Mutating a minibinder against a DUF2846 domain-containing protein

The target is a DUF2846 domain-containing protein from Variovorax boronicumulans.

Target sequence: MTALAGLVLVGCSATGPQFKPVSLGLDEGAVVYVYRNDQFKNSAMSVPVLVDENLVGKLANSGYLAIPVTQGQHLVRLDLKEYRGFAGVPLQAQRGESIYLRLDSSYVESGAVGTRSFRLTRLPEALASPEIALTKDSK

Starting binder sequence: MSDDDNGPFTDDDLAALEIIGELDEKLDTVFKYDGDNKEKLEEVYEEVIKITAVIEKYVKHKMILKVLLEYLEDQLEELEELIESQ

All the structures and outcomes here come from computer prediction, and none has been tested in the laboratory.

1. We begin with Phe9→Arg, which is predicted to weaken binding sharply. Phe9, in the binder's opening loop, rests against the target's Gln73, His74 and Pro90, and its backbone hydrogen-bonds to Gln73. The mutant cannot be placed reliably on the target. A flexible, charged side chain is probably a poor substitute for a flat ring here, and we keep the starting design.

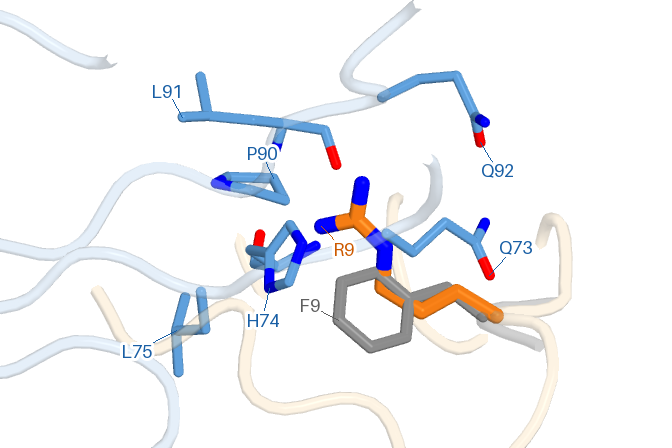
Phe9→Arg laid onto the earlier pose near target Gln73, His74 and Pro90, with the old side chain gray, the new one orange and target residues blue. Each close-up shows one of several predicted models, with close polar atoms joined by dashes; only those that persist from model to model count as bonds in the text.

2. Next is Lys32→Ala, and predicted binding stays about the same. The lysine, in the binder's first helix, leans on target Val108, while alanine only grazes that residue and its neighbors. The long chain and its charge seem to add little, and the mutation is not kept.

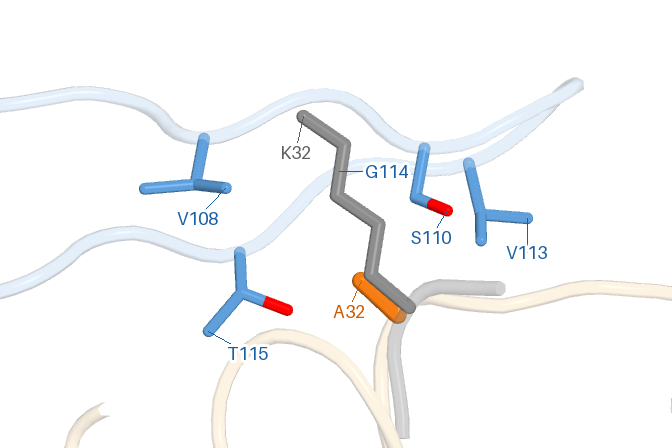
Lys32→Ala near target Val108, Ser110 and Thr115, with the old binder laid onto the new pose.

3. The mutant with Ser2→Glu and Asp24→Glu is expected to be a much weaker binder. Position 2 makes no lasting contact in either form. Asp24, in the first helix, forms a salt bridge with target Arg84 and hydrogen-bonds to the backbone of Phe86 in the same loop. Glutamate keeps the Phe86 bond but pairs with target Arg119 instead, and binder Gln75 loses its hydrogen bond to Arg84. The extra carbon may fit poorly against this loop.

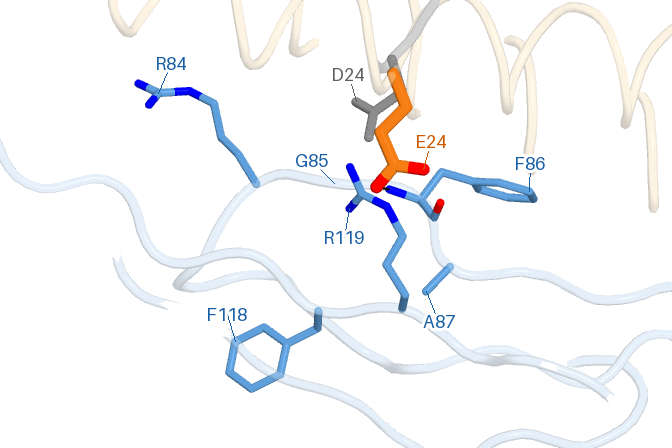
Asp24→Glu beside target Arg84, Gly85, Phe86 and Arg119.

4. Ser2→Gln together with Glu25→Trp is predicted to diminish binding. Position 2 again stays clear of the target. Glu25, in the first helix, has a salt bridge with target Arg119, and tryptophan merely lies against that arginine. Losing the charge pair is the likely cost.

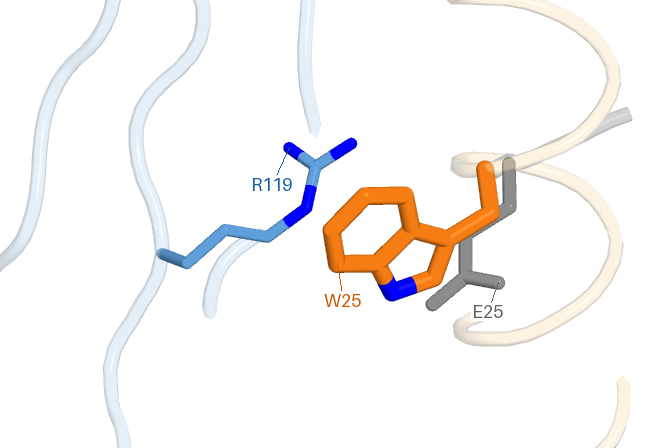
Glu25→Trp beside target Arg119.

5. Now we combine Phe31→Ile, Lys32→Ala and Met63→Gly, and predicted binding falls steeply. Originally, Phe31 touches target Arg84, and Met63, in the third helix, spans target Asp52, Glu53 and Leu75. No trustworthy complex emerges for the mutant. Since Ala32 was harmless alone, suspicion falls on the other two mutations, particularly the glycine, which removes a whole side chain and tends to destabilize helices.

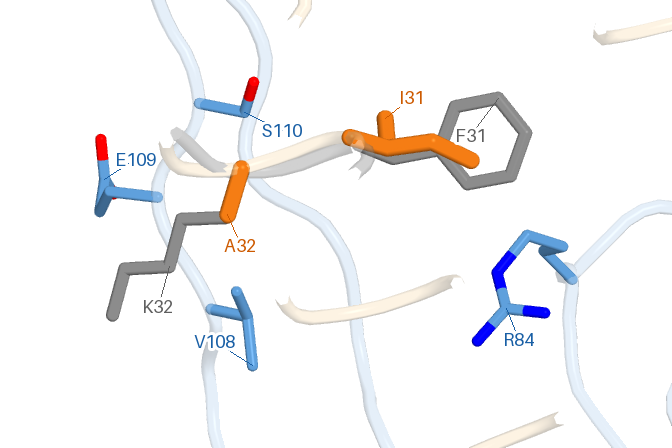
Lys32→Ala and Phe31→Ile laid onto the earlier pose near target Arg84, Val108 and Ser110.

6. With Ile20→Trp and Lys32→Leu, we expect a far weaker binder. Ile20, in the first helix, is one of several binder residues gathered around target Phe86, while Lys32 meets target Val108. The mutant's position on the target is uncertain. Tryptophan may overcrowd the space around Phe86, but we cannot separate its effect from the leucine's.

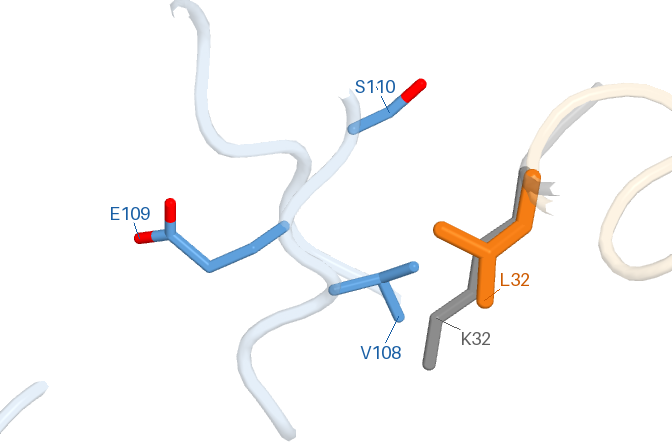
Lys32→Leu laid onto the earlier pose near target Val108, Glu109 and Ser110.

7. Met63→Tyr and Gln75→Arg, both in the third helix, are predicted to weaken binding greatly, and the model finds no convincing arrangement. A rigid ring replaces the pliable methionine beside target Leu75, and a positive charge replaces the glutamine that hydrogen-bonds to target Arg84. Poor fit or charge repulsion could be responsible.

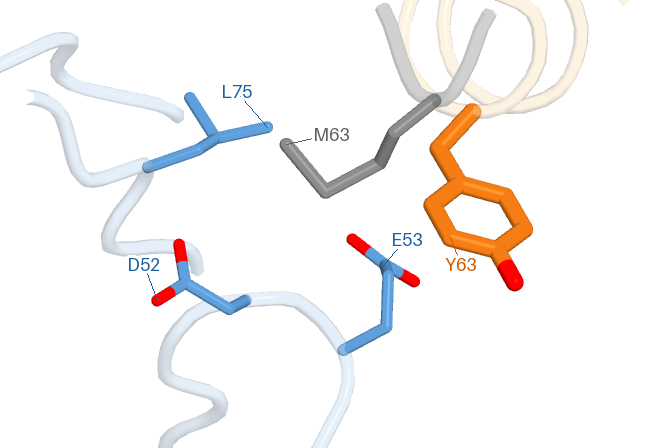
Met63→Tyr beside target Asp52, Glu53 and Leu75.

8. Here we have Phe9→Tyr, Leu17→Ile and Ile20→Phe, which together are predicted to diminish binding severely. The original side chains cover a largely hydrophobic patch, with Leu17 in the first helix reaching target Leu75, Phe86 and Pro90. The substitutions look mild, but they add a hydroxyl, move a branch and introduce a ring, and the mutant no longer docks reliably. The patch may be sensitive to shape, though no single mutation can be blamed.

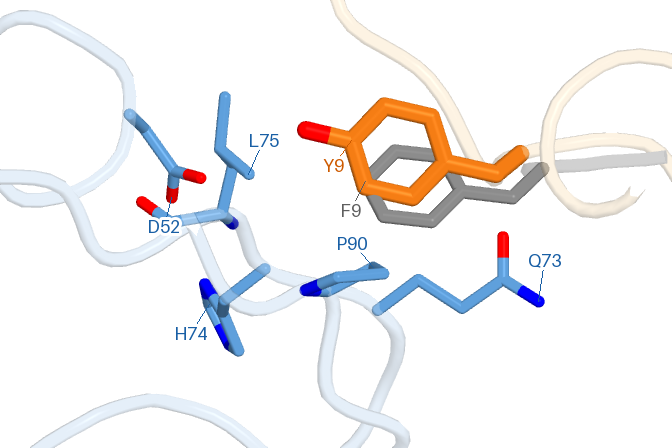
Phe9→Tyr near target Gln73, His74, Leu75 and Pro90.

9. Met1→Val, Phe9→Asn and Tyr71→Leu give what is expected to be a much weaker binder, again without a dependable placement. Met1 only brushes target Asp52. The other two mutations each remove a ring: Phe9 from beside target Pro90, and Tyr71, in the third helix, from target Gly85 and Phe86. Those losses are the more plausible causes.

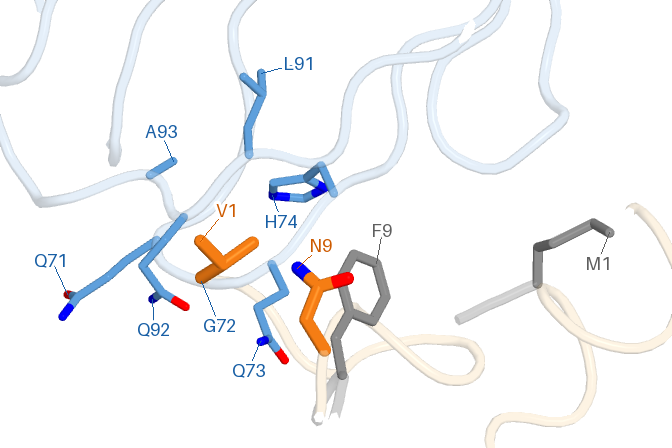
Phe9→Asn and Met1→Val laid onto the earlier pose near target Gln73, His74 and Gln92.

10. Leu14→Met, Glu25→Met and Asp28→Asn, all in the first helix, are predicted to weaken binding. Met14 preserves the leucine's contact with target Pro90. Met25, however, hardly reaches target Arg119, and Asn28 reduces a salt bridge with target Arg84 to a hydrogen bond. Binder Asp24 also loses a hydrogen bond to Arg84. As in mutant 4, giving up the Glu25 charge pair may contribute.

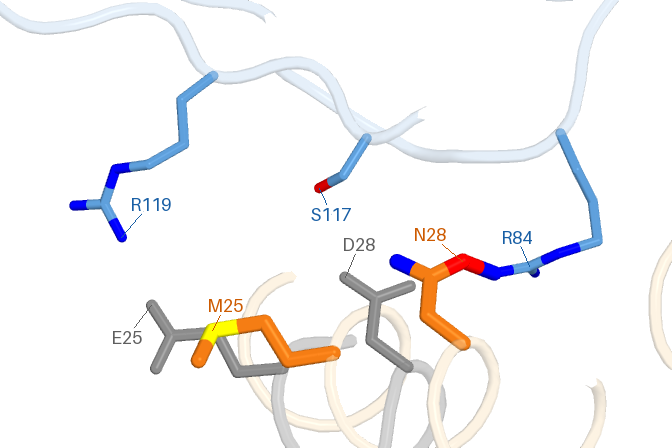
Asp28→Asn and Glu25→Met near target Arg84, Ser117 and Arg119.

11. Asp24→Glu on its own is predicted to diminish binding heavily. Glutamate still meets target Gly85 and Phe86, but its own links to target Arg84 vanish, as does that of binder Gln75. This mutation is therefore enough to account for mutant 3. With the charge unchanged, length is the likely problem, and the starting design remains the best design so far.

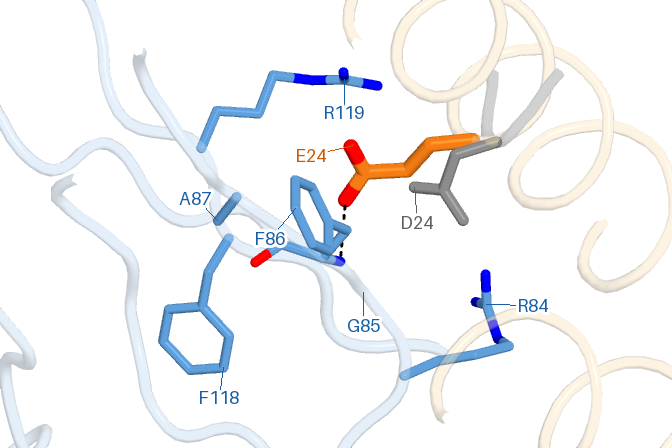
Asp24→Glu near target Arg84, Gly85, Phe86 and Ala87.

12. The combination of Ile20→Val, Gly21→Asn and Glu78→Tyr is predicted to boost binding. The smaller Val20 still touches target Phe86. Gly21 and Glu78 had no persistent contacts, but Asn21 now lies against Phe86 and hydrogen-bonds to the backbone of target Gly88, while Tyr78, in the third helix, rests on target Arg84. Binder Gln75 gains a bond to the Arg84 backbone, and binder Asp28 reaches target Ser117.

The new contacts apparently outweigh the salt bridges to Arg84 that Asp24 and Asp28 both lose. We cannot divide the credit, and all three mutations go forward in the best design so far.

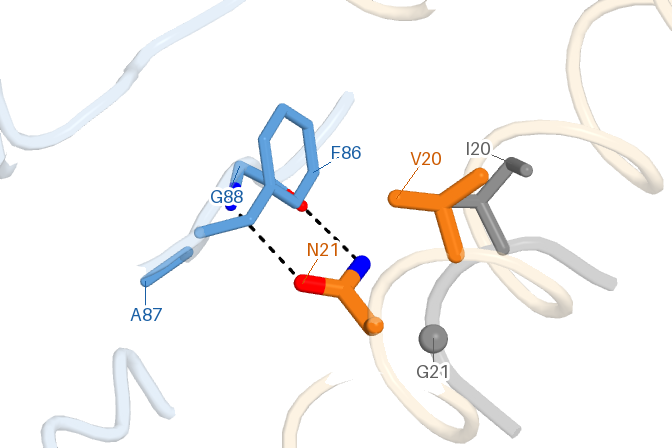
Gly21→Asn and Ile20→Val beside target Phe86, Ala87 and Gly88.

13. Adding Val67→Trp and Tyr78→Met is predicted to weaken binding markedly. Val67, in the third helix, sits against target Glu53, Arg77 and Phe86. Tryptophan leaves Glu53 and spreads to Leu75, Ala87 and Gly88. Meanwhile binder Leu17 loses target Leu75 and Phe86, and binder Asn21 loses its bond to Gly88, suggesting that the big ring displaces its neighbors. Met78 still touches target Arg84, and the salt bridges from Asp24 and Asp28 return, without making up the loss. We keep mutant 12.

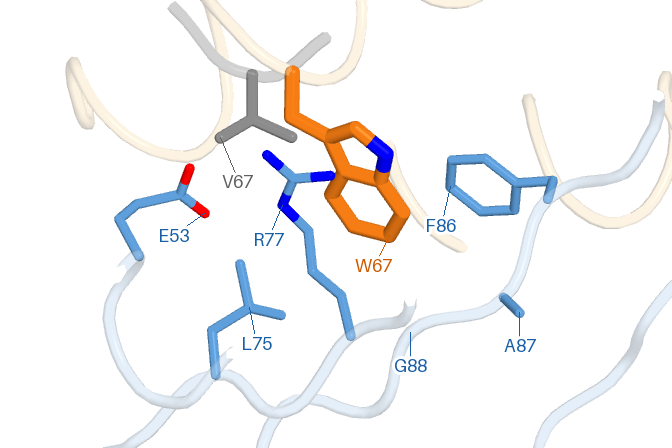
Val67→Trp among target Leu75, Arg77, Phe86 and Gly88.

14. We return to Lys32→Ala, this time in mutant 12, and the result is expected to be a stronger binder. Both lysine and alanine contact target Val108, so the contacts do not explain the gain. The same mutation made no appreciable difference in the starting design, which shows that its effect depends on the surrounding sequence. Ala32 joins the best design so far.

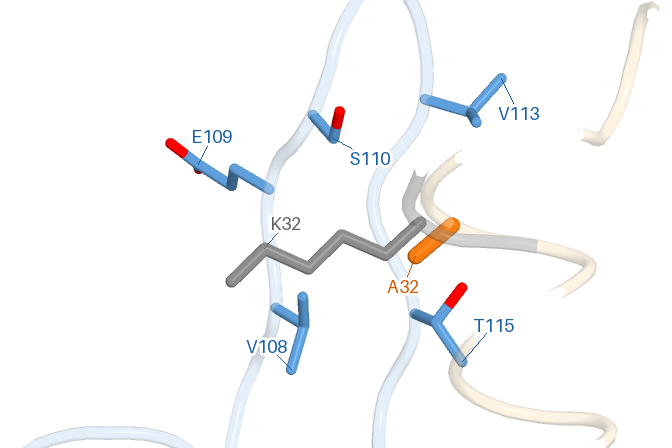
Lys32→Ala near target Val108, Ser110 and Thr115.

15. Met63→Gly paired with Asp74→Lys is predicted to diminish binding drastically, leaving the complex uncertain. Glycine gives up the methionine's contacts with target Asp52, Glu53 and Leu75. Asp74, also in the third helix, has a salt bridge with target Lys81, so reversing its charge could bring repulsion. Either could do the damage, and neither is kept.

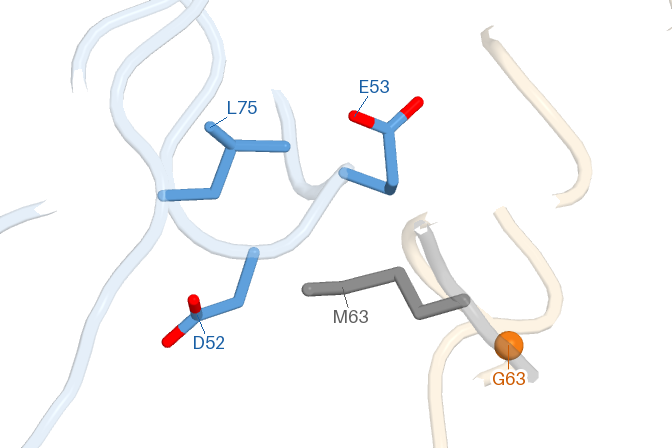
Met63→Gly laid onto the earlier pose near target Asp52, Glu53 and Leu75.

16. Ser2→Asn with Asp24→Ser is predicted to strengthen binding. Position 2 remains away from the interface. In mutant 14, Asp24 pairs with target Arg119 rather than Arg84. Serine gives up that salt bridge and the contact with target Gly85, yet still touches Phe86 and hydrogen-bonds to its backbone. Together with the glutamate mutants, this suggests that a short hydrogen-bonding side chain matters more here than charge, although serine is never tested alone. Both mutations enter the best design so far.

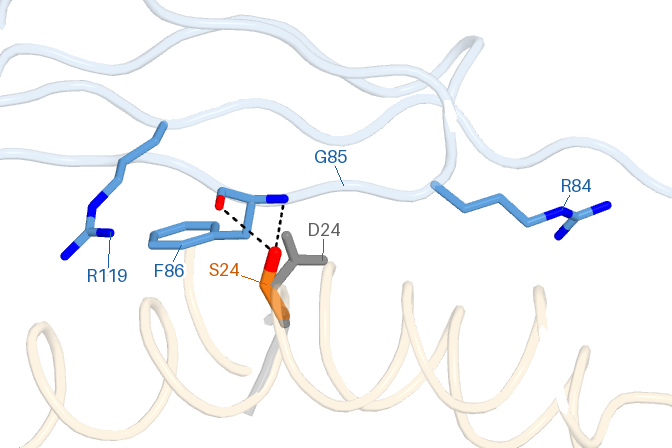
Asp24→Ser near target Arg84, Gly85, Phe86 and Arg119.

17. Pro8→Lys leaves predicted binding essentially unchanged. Either residue, in the binder's opening loop, only skims target Gln73, so this position seems to contribute little. Proline stays.

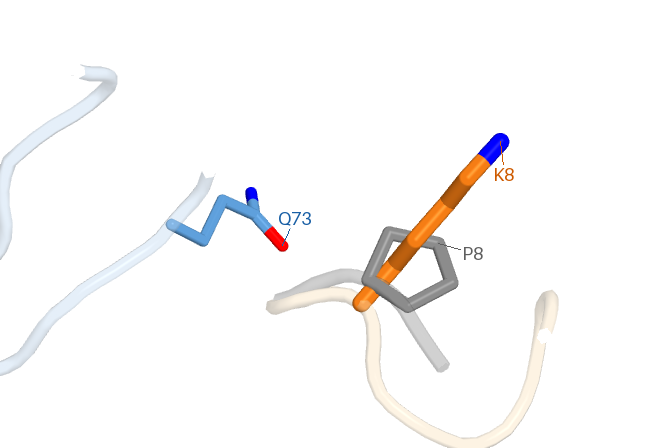
Pro8→Lys beside target Gln73.

The best design overall is mutant 16, carrying Ser2→Asn, Ile20→Val, Gly21→Asn, Asp24→Ser, Lys32→Ala and Glu78→Tyr. It is expected to be a much stronger binder than the starting design, and its interface is modelled with confidence.

Final binder sequence: MNDDDNGPFTDDDLAALEIVNELSEKLDTVFAYDGDNKEKLEEVYEEVIKITAVIEKYVKHKMILKVLLEYLEDQLEYLEELIESQ

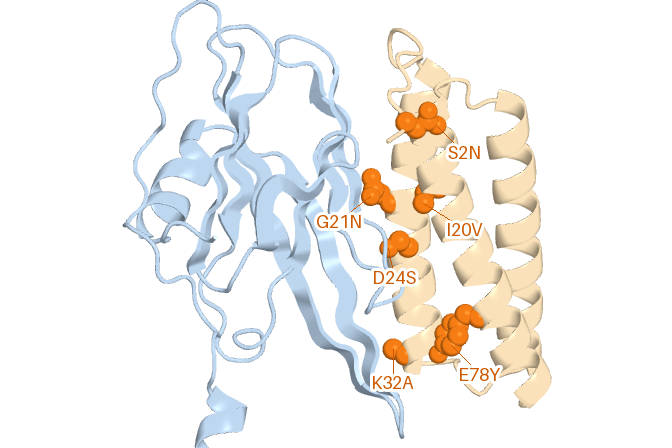
The whole final complex, with the target pale blue, the binder pale orange and the side chains that differ from the start as orange spheres.

So what does this target want? The predictions favor a close-fitting hydrophobic surface over its Leu75, Phe86 and Pro90. On the binder, that means the ring of Phe9, leucines at 14, 17 and 68, modest side chains such as valine at 20 and 67, a flexible Met63 and an aromatic Tyr71. They also favor short polar side chains that reach the target's backbone, with Asn21 bonding to Gly88 and Ser24 to Phe86.

Around that center, the favored design pairs binder Glu25 with target Arg119 and binder Asp28 with target Ser117. Binder Asp74 and Tyr78 give target Arg84 a negative charge and a ring, while a small Ala32 and its neighbor Tyr33 meet target Val108.

The clearest things to avoid are arginine at binder position 9 and glutamate at 24, each predicted to be very costly alone. Mutants with several mutations also argue, less directly, against large rings at 20 or 67, replacing Met63, removing the charge at 25, and positive charges at 74 or 75. Overall, the predictions favor snug fit and backbone hydrogen bonds over added bulk or simply more salt bridges.